Biochemist: The target is COP9 signalosome complex subunit 3 (csn3) from Dictyostelium discoideum: AFKKYKKAIEAFKFVITAPASALSAITVEAYKKYLIVYLIQFGSVQHFPKCTPAVVQRNIKSHCKPYTEFVQSFSNGNINDIMNKASSGAEFFQKDSNWGLVKLSIKSTYRRNIKKLTQTFMTLSINDIAEKVSLPKAKAEQFVLKMIEEGEIFATINQKDGMVTFDECFE

The starting antibody Fv has heavy (HC) and light (LC) chains, each numbered sequentially: VH: EVQLVQSGAEVKKPGESLKISCKGSGYSFTEYWLGWVRQMPGKGLDWIGIIYPGDSDTLYSPSFQGQVTMSVDKSITTAYLQWNSLKASDTAMYYCARLDEASMGYFDYWGQGTLVTVSS VL: DIQMTQSPSSLSASVGDRVTITCRASQGIRNWLAWYQQKPEKAPKSLIYDASSLQSGVPSRFSGSGSGTDFTLTISSLQPEDFATYYCQQYNDAPLTFGQGTKLEIK

Modelled complex:
């Protein structure tokens, strides 16, 4: 999942940076997806690819306001602000058929934050993880189990006490 | 304009099978968990379980594990709750409901309910 | 399993009254709590989520508060359409669990 978006990002960059005398609908749609997919891939925001035409830079933000506000919310790292911006823009994202990408960007942020915990702690309870990433306990457990299954983190869950022990990959 | 429309009331005898339906519209059906909730006559609400239509992943309440089966047909945006052999104690109102933003959180939209009556 | 206990089980009140319904969780659930309203023969309706956030289209006379184990739903000035059964529901831990309900009746 994490590597497949690089090709998509390069395709979107190609459309966005193409020489233009006016802003096209194709460029607007590519920019919307670029913002979200870049965020999924890298966990950060790059508002414009290098060599974006001036006419695009001047005119595109007014067509993509819910998207730019959403990705901007990641600058603070406050998940509550991120969720608020996702919710306020949800109708626009759904109309554009981009709601799935928006939810993926949010999921990738939770996964990234959980992975950071594995690098800081030797062991944490599911409840501790949930508190640190601002999720319900049941949802945090779902993320951890999925991340172990997919090989994103290496950990063992003790079902009796809910403790998660983070391990190094042996192979 | 999110709507969950459930199939009509059912009158059944013990031992019979039953499959009730919940059709979702006005939202991206495959991107939200859908839950089933039971309400026995004059009683409160019991969580049965949730299903993710995108991949059919399920989570059942321990009280209902093995008692019912949840499934979806995403081509017609419809979820199902199924019994192989009904008992009189299955008499209840059954609701489907959507979880907010694909989370296992609260139920933001509810179907109208399907009354299932099981008696001899 | 996290048990949710509502108090009172039933309540009689007059139009215009201020009404408070409480919900207690058997373990800490932080703010992962919702409130629902159910009228006779109707499906439940979401009122409050995340303990205190008002669902879209719900009148401002409804409010929620609390965190941890103790939560309240308040109706500041009771209206005729508010006579219903109210349920709390936790979503911190699976299985998801509801309170037993509080029936609000006209006096």
């Amino acid at each position: 999942a994490f590597k497949k978006y690089k090709k998509a990002i390069e395709a979107f960059k190609f459309v966005i940076t193409a020489p233009a005398s006016a802003l096209s609908a194709i460029t607007v749609e590519a920019y919307k997806k670029y913002l979200i997919v870049y965020l999924i891939q890298f966990g950060s925001v790059q508002h414009f690819p290098k060599c974006t035409p001036a006419v695009v830079q001047r005119n595109i933000k007014s067509h993509c306001k819910p998207y730019t506000e959403f990705v901007q919310s990641f600058s603070n790292g406050n998940i509550n602000d991120i969720m608020n911006k996702a919710s306020s823009g949800a109708e626009f994202f759904q109309k554009d058929s981009n709601w799935g990408l928006v939810k993926l960007s949010i999921k990738s942020t939770y996964r990234r934050n959980i992975k950071k915990l594995t690098q800081t702690f030797m062991t944490l309870s599911i409840n501790d993880i949930a508190e640190k990433v601002s999720l319900p306990k049941a949802k945090a457990e779902q993320f951890v189990l999925k991340m172990i299954e997919e090989g994103e983190i290496f950990a063992t869950i003790n079902q009796k006490d809910g403790m998660v022990t983070f391990d190094e990959c042996f192979e | 304009e999110v709507q969950l429309v459930q199939s009509g009331a059912e009158v059944k005898k013990p031992g019979e099978s039953l499959k009730i339906s919940c059709k979702g519209s006005g939202y991206s059906f495959t991107e939200y968990w859908l839950g089933w909730v039971r309400q026995m006559p004059g009683k409160g609400l019991d969580w049965i379980g949730i299903i993710y239509p995108g991949d059919s992943d399920t989570l059942y309440s321990p009280s209902f594990q093995g008692q019912v089966t949840m499934s979806v047909d995403k081509s017609i945006t419809t979820a199902y709750l199924q019994w192989n052999s009904l008992k009189a104690s299955d008499t209840a109102m059954y609701y489907c409901a959507r979880l907010d933003e694909a989370s296992m959180g609260y139920f933001d939209y509810w179907g109208q309910g399907t009354l299932v009556t099981v008696s001899s | 399993d996290i048990q949710m206990t509502q108090s009172p089980s039933s309540l009689s009140a007059s139009v215009g009254d201020r009404v408070t319904i409480t919900c207690r969780a058997s373990q800490g659930i932080r703010n992962w709590l919702a409130w629902y309203q159910q009228k006779p023969e109707k499906a439940p309706k979401s009122l409050i989520y995340d303990a205190s956030s008002l669902q879209s289209g719900v009148p401002s006379r409804f409010s929620g508060s609390g965190s941890g184990t103790d939560f309240t739903l308040t109706i500041s000035s009771l209206q005729p359409e508010d006579f219903a059964t109210y349920y709390c529901q936790q979503y911190n831990d699976a299985p998801l669990t509801f309170g037993q309900g509080t029936k609000l009746e006209i006096k």

Structural biologist: All structures and outcomes here are predicted rather than measured, and real binding may differ.

Biochemist: What does HC E101I do?

Structural biologist: It is expected to hurt badly. HC Glu101 only grazes target Met83, Trp99 and Lys103, yet with isoleucine the antibody has no reliable placement. Such light contacts don't explain the loss.

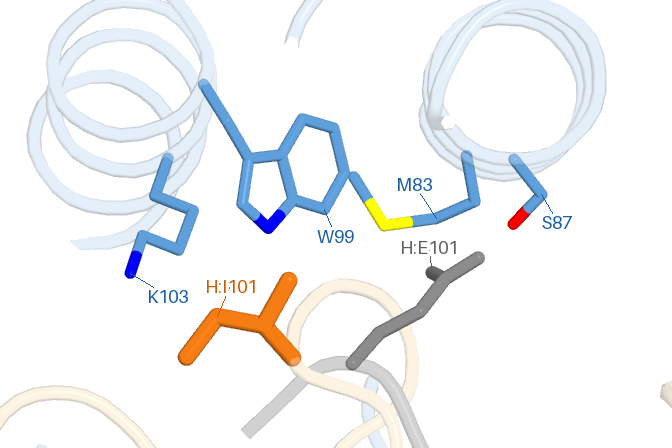
HC E101I, with the old side chain gray, the new one orange, and target Met83, Ser87, Trp99 and Lys103 blue. In every panel, a dashed line is a polar contact in that particular model; the description keeps to bonds found in a majority of the models.

Biochemist: And HC S103D?

Structural biologist: Predicted binding is greatly improved, and this variant becomes the baseline. Serine in this CDR-H3 position merely brushes target Lys139. Aspartate forms a salt bridge with target Lys103 and a backbone hydrogen bond to Lys139, so negative charge probably suits this basic patch. Elsewhere, HC Ser28 and Met104 gain contacts with target Gln94 and Leu135, respectively.

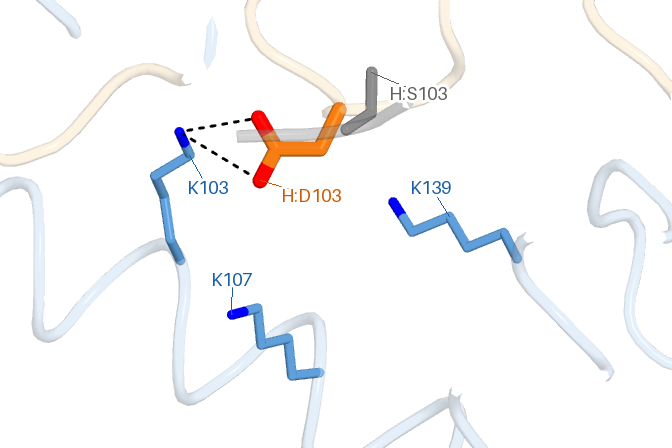
HC S103D with target Lys103, Lys107 and Lys139.

Biochemist: What about LC R30F?

Structural biologist: The modelled interaction gets much weaker. LC Arg30 lies against target Glu131 and hydrogen-bonds to the Leu135 backbone. Phenylalanine offers neither charge nor a side-chain donor, which may be why no convincing complex emerges.

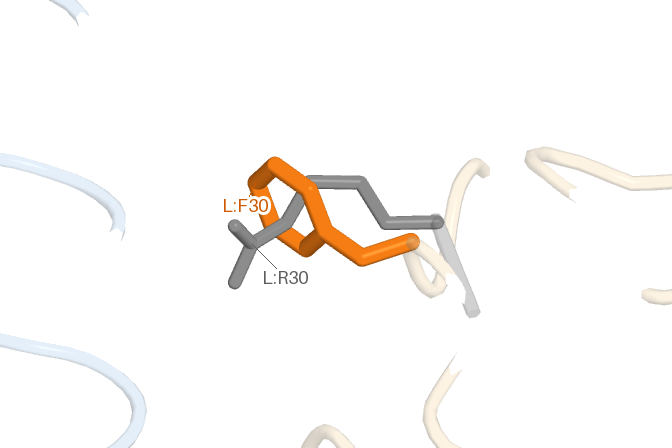
Close-up of LC R30F.

Biochemist: How does HC E31S fare?

Structural biologist: The predicted effect is strongly negative. HC Glu31 rests on target Trp99 and bonds through its backbone to Lys103. With serine the docking is uncertain, perhaps because this basic neighborhood favors an acid.

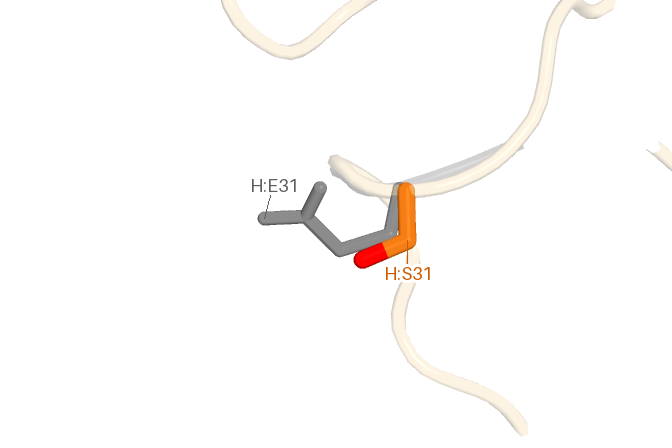
Close-up of HC E31S.

Biochemist: And HC E31D, at the same position?

Structural biologist: It is predicted to strengthen binding and joins the baseline. Aspartate keeps both contacts, adds packing against target Gly100 and hydrogen-bonds to that residue's backbone. The shorter acid seems to fit more snugly while preserving the charge, although LC Trp32 loses a hydrogen bond to target Leu135.

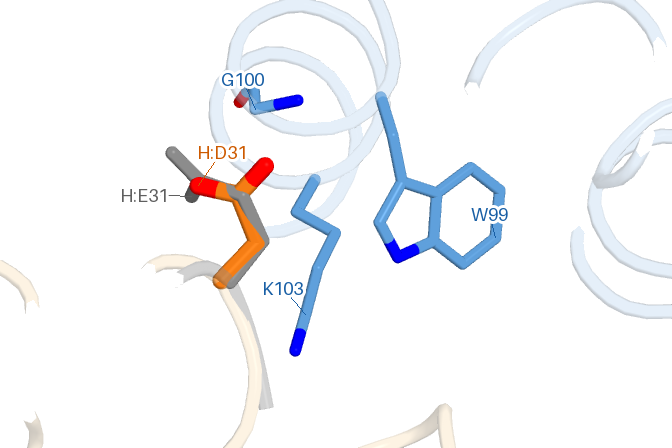
HC E31D with target Trp99, Gly100 and Lys103.

Biochemist: What happens with HC E101K/M104E?

Structural biologist: Predicted binding is sharply reduced, with no dependable pose. In the baseline, HC Glu101 sits against target Trp99, and HC Met104 against target Leu135 and Pro136. A charge on that nonpolar patch could be costly, as could a lysine near target Lys103, but the mutations can't be judged separately.

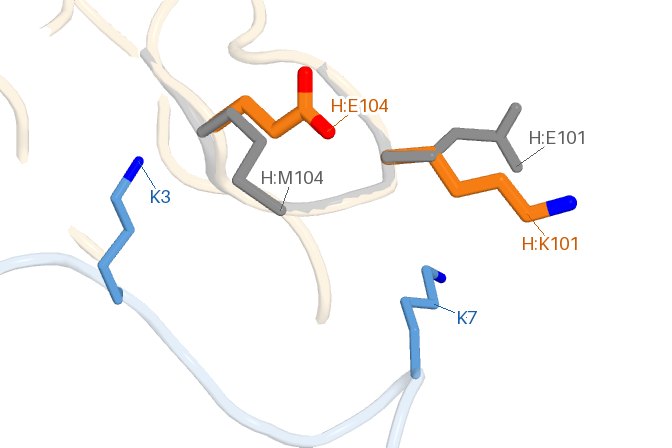
HC E101K/M104E with target Lys3 and Lys7, the old binder overlaid on the new pose.

Biochemist: What about LC N92S?

Structural biologist: It is expected to hurt considerably. LC Asn92 makes backbone-to-backbone hydrogen bonds with target Lys137 and Ala138, and its side chain also bonds to the Lys137 backbone. The variant can't be placed confidently. Serine could in principle keep the backbone pairing, so the cause is unclear.

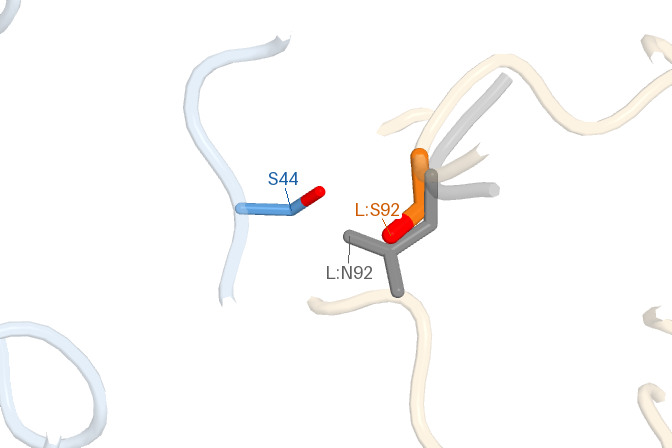
LC N92S with target Ser44, the old binder overlaid on the new pose.

Biochemist: And HC E101T?

Structural biologist: Predicted binding is essentially unchanged, so glutamate stays. Threonine leans on target Trp99 as glutamate does, suggesting that this contact needs no charge. HC Ala102 gains packing with target Met83, while HC Tyr32 loses its hydrogen bond to target Gln94.

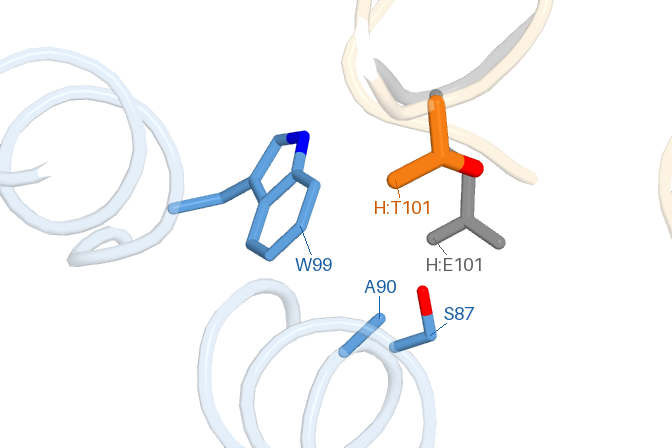
HC E101T with target Ser87, Ala90 and Trp99.

Biochemist: What does LC W32M do?

Structural biologist: It is predicted to weaken binding severely. LC Trp32 covers target Ser134, Leu135 and Pro136, whereas methionine leaves the binding mode unresolved. A slim, flexible chain probably can't replace a broad ring against this loop.

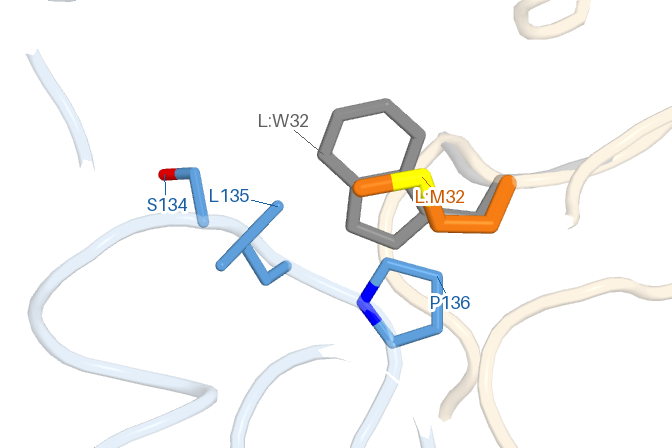
LC W32M with target Ser134, Leu135 and Pro136, the old binder overlaid on the new pose.

Biochemist: How about HC L59Y/E101Q?

Structural biologist: The modelled interaction gets slightly stronger, and both mutations enter the baseline. HC Tyr59 packs against target Gln142, which leucine hardly reaches, and HC Gln101 retains the contact with target Trp99. HC Asp57 also gains a salt bridge to target Lys146. Tyrosine's longer reach may contribute, but neither mutation is isolated.

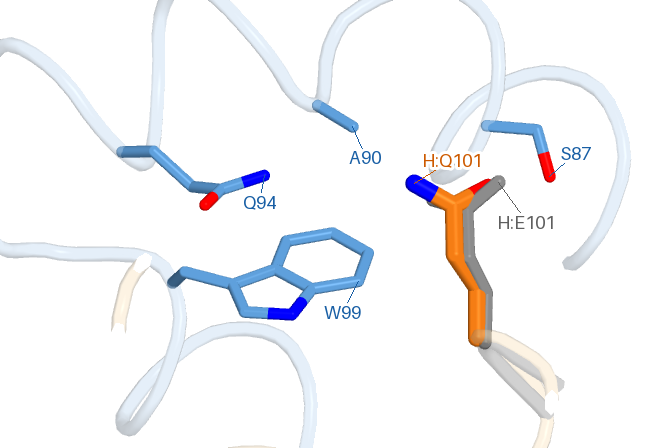
HC E101Q with target Ser87, Ala90, Gln94 and Trp99.

Biochemist: And HC D103E/LC R30D?

Structural biologist: The predicted effect is heavily negative, with no credible docking. Lengthening HC Asp103 could disturb its salt bridge to target Lys103. Replacing LC Arg30 removes a donor to the target's Leu135 backbone and would put an acid beside Glu131. Either or both could be responsible.

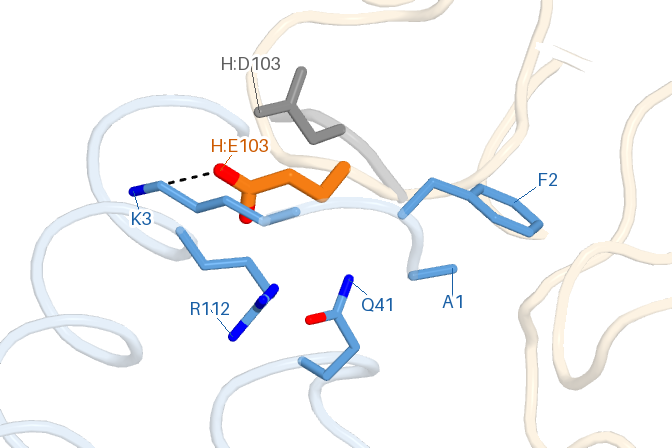
HC D103E with target Ala1, Phe2, Lys3, Gln41 and Arg112, the old binder overlaid on the new pose.

Biochemist: What about HC D103Q/LC A94F?

Structural biologist: Predicted binding is greatly reduced. HC Gln103 keeps the backbone hydrogen bond to target Lys139 but loses the salt bridge to Lys103, and HC Asp31 loses contacts with target Trp99 and Gly100. LC Phe94 packs against target Ala138 and Gln142, where alanine only skims Ala138. The missing charge is a plausible cause, though the pairing leaves that open.

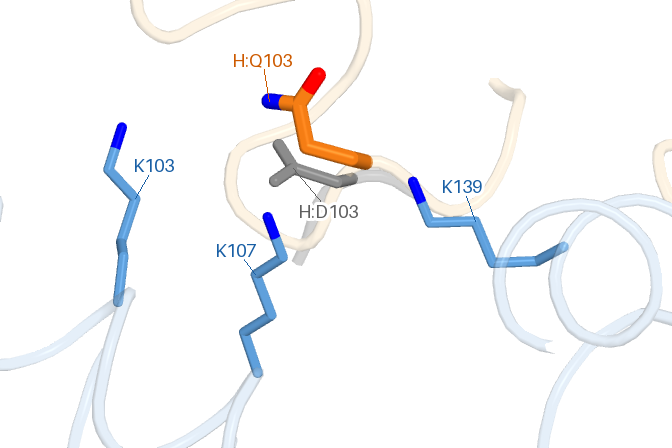
HC D103Q with target Lys103, Lys107 and Lys139.

Biochemist: How does LC R30H do?

Structural biologist: It is expected to hurt a great deal, and the antibody's position becomes uncertain. Histidine is shorter than arginine and mostly neutral, so it probably can't both complement target Glu131 and reach the Leu135 backbone.

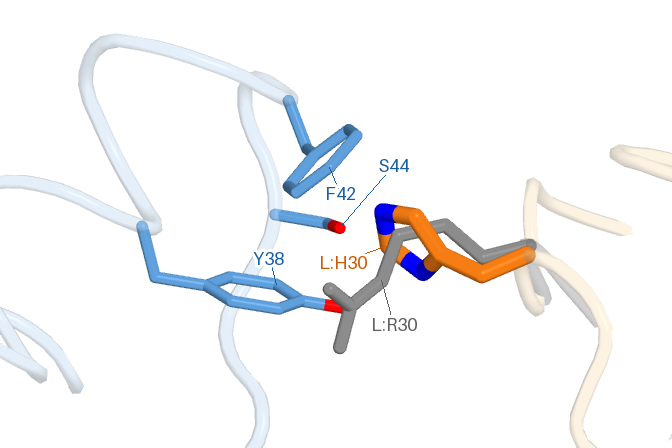
LC R30H with target Tyr38, Phe42 and Ser44, the old binder overlaid on the new pose.

Biochemist: And LC A94L?

Structural biologist: The predicted effect is about neutral, so the baseline stands. Leucine extends alanine's faint contact with target Ala138 to Gln142 without settling against either. LC Trp32 regains its hydrogen bond to target Leu135, while HC Asp57 loses its salt bridge to target Lys146.

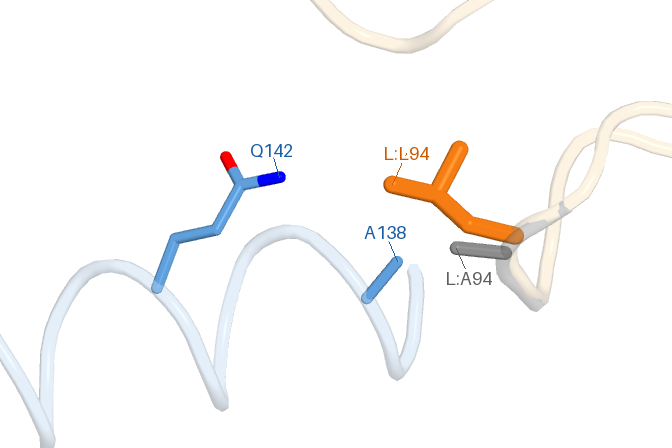
LC A94L with target Ala138 and Gln142.

Biochemist: What happens with HC A102F/LC A94L?

Structural biologist: Predicted binding is slightly improved, and both are carried forward. HC Ala102 scarcely reaches target Met83, whereas phenylalanine nestles against Met83, Ala86, Trp99 and Ile106 on the target's helices. LC Leu94 still makes only glancing contacts. Since it is neutral alone, the gain probably comes from the ring covering that hydrophobic patch.

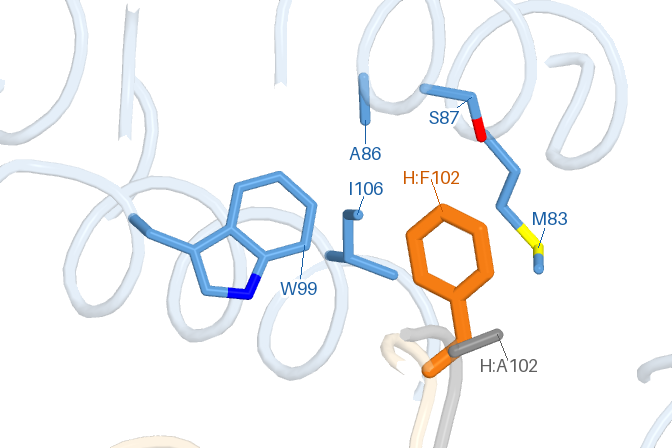
HC A102F with target Met83, Ala86, Ser87, Trp99 and Ile106.

Biochemist: And HC Q101F/LC N92V?

Structural biologist: The modelled interaction stays about as strong, so neither is kept. HC Phe101 still meets target Trp99 and trades a hydrogen bond to Ser87 for packing against Val102 and Lys103. LC Val92 preserves the backbone pairing with target Lys137 and Ala138 but lacks asparagine's side-chain bond. LC Asp93 gains a salt bridge to target Lys137, while HC Phe102 comes off target Trp99. Gains and losses may cancel.

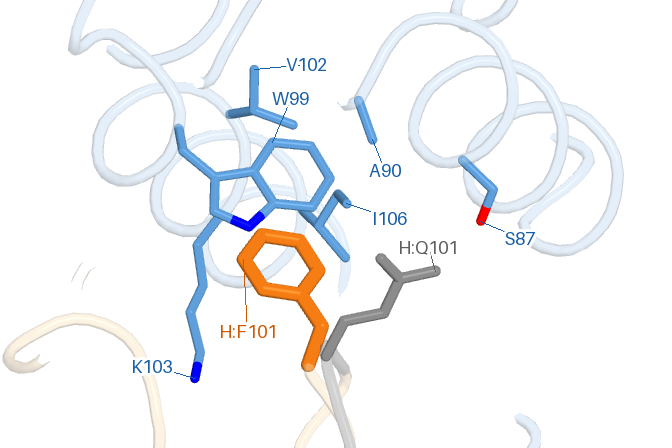
HC Q101F with target Ser87, Ala90, Trp99, Val102, Lys103 and Ile106.

Biochemist: Which design ranks highest overall?

Structural biologist: The one carrying HC E31D/L59Y/E101Q/A102F/S103D and LC A94L, with predicted binding far stronger than the start's: VH: EVQLVQSGAEVKKPGESLKISCKGSGYSFTDYWLGWVRQMPGKGLDWIGIIYPGDSDTYYSPSFQGQVTMSVDKSITTAYLQWNSLKASDTAMYYCARLDQFDMGYFDYWGQGTLVTVSS VL: DIQMTQSPSSLSASVGDRVTITCRASQGIRNWLAWYQQKPEKAPKSLIYDASSLQSGVPSRFSGSGSGTDFTLTISSLQPEDFATYYCQQYNDLPLTFGQGTKLEIK

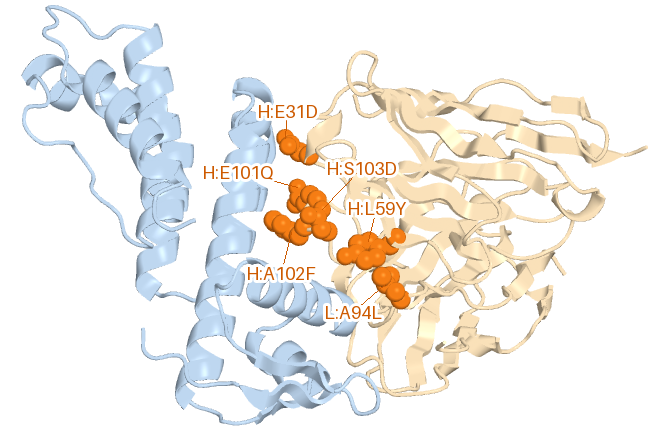
The final complex, with the target pale blue, the binder pale orange and side chains that differ from the start as orange spheres.

Biochemist: So what does this target want from a binder?

Structural biologist: The predictions favor short acids around target Lys103: aspartate at HC 103 for the salt bridge, and at HC 31 beside target Gly100. They also favor nonpolar coverage, with HC Tyr32 and Phe102 against target Trp99, and HC Met104 spanning target Met83, Leu135 and Pro136. HC Tyr59 may add a little against target Gln142.

Along the target's stretch from Glu131 to Ala138, they favor a long, positive arginine at LC 30, a broad tryptophan at LC 32 and backbone pairing at LC 92. Asparagine supplies that pairing, as does valine alongside HC Phe101. HC 101 accepts several side chains against target Trp99.

The mutations to avoid are serine at HC 31 or LC 92, isoleucine at HC 101, phenylalanine or histidine at LC 30, and methionine at LC 32. Replacing HC Asp103 or Met104 also looks unfavorable, though that evidence comes only from paired mutations.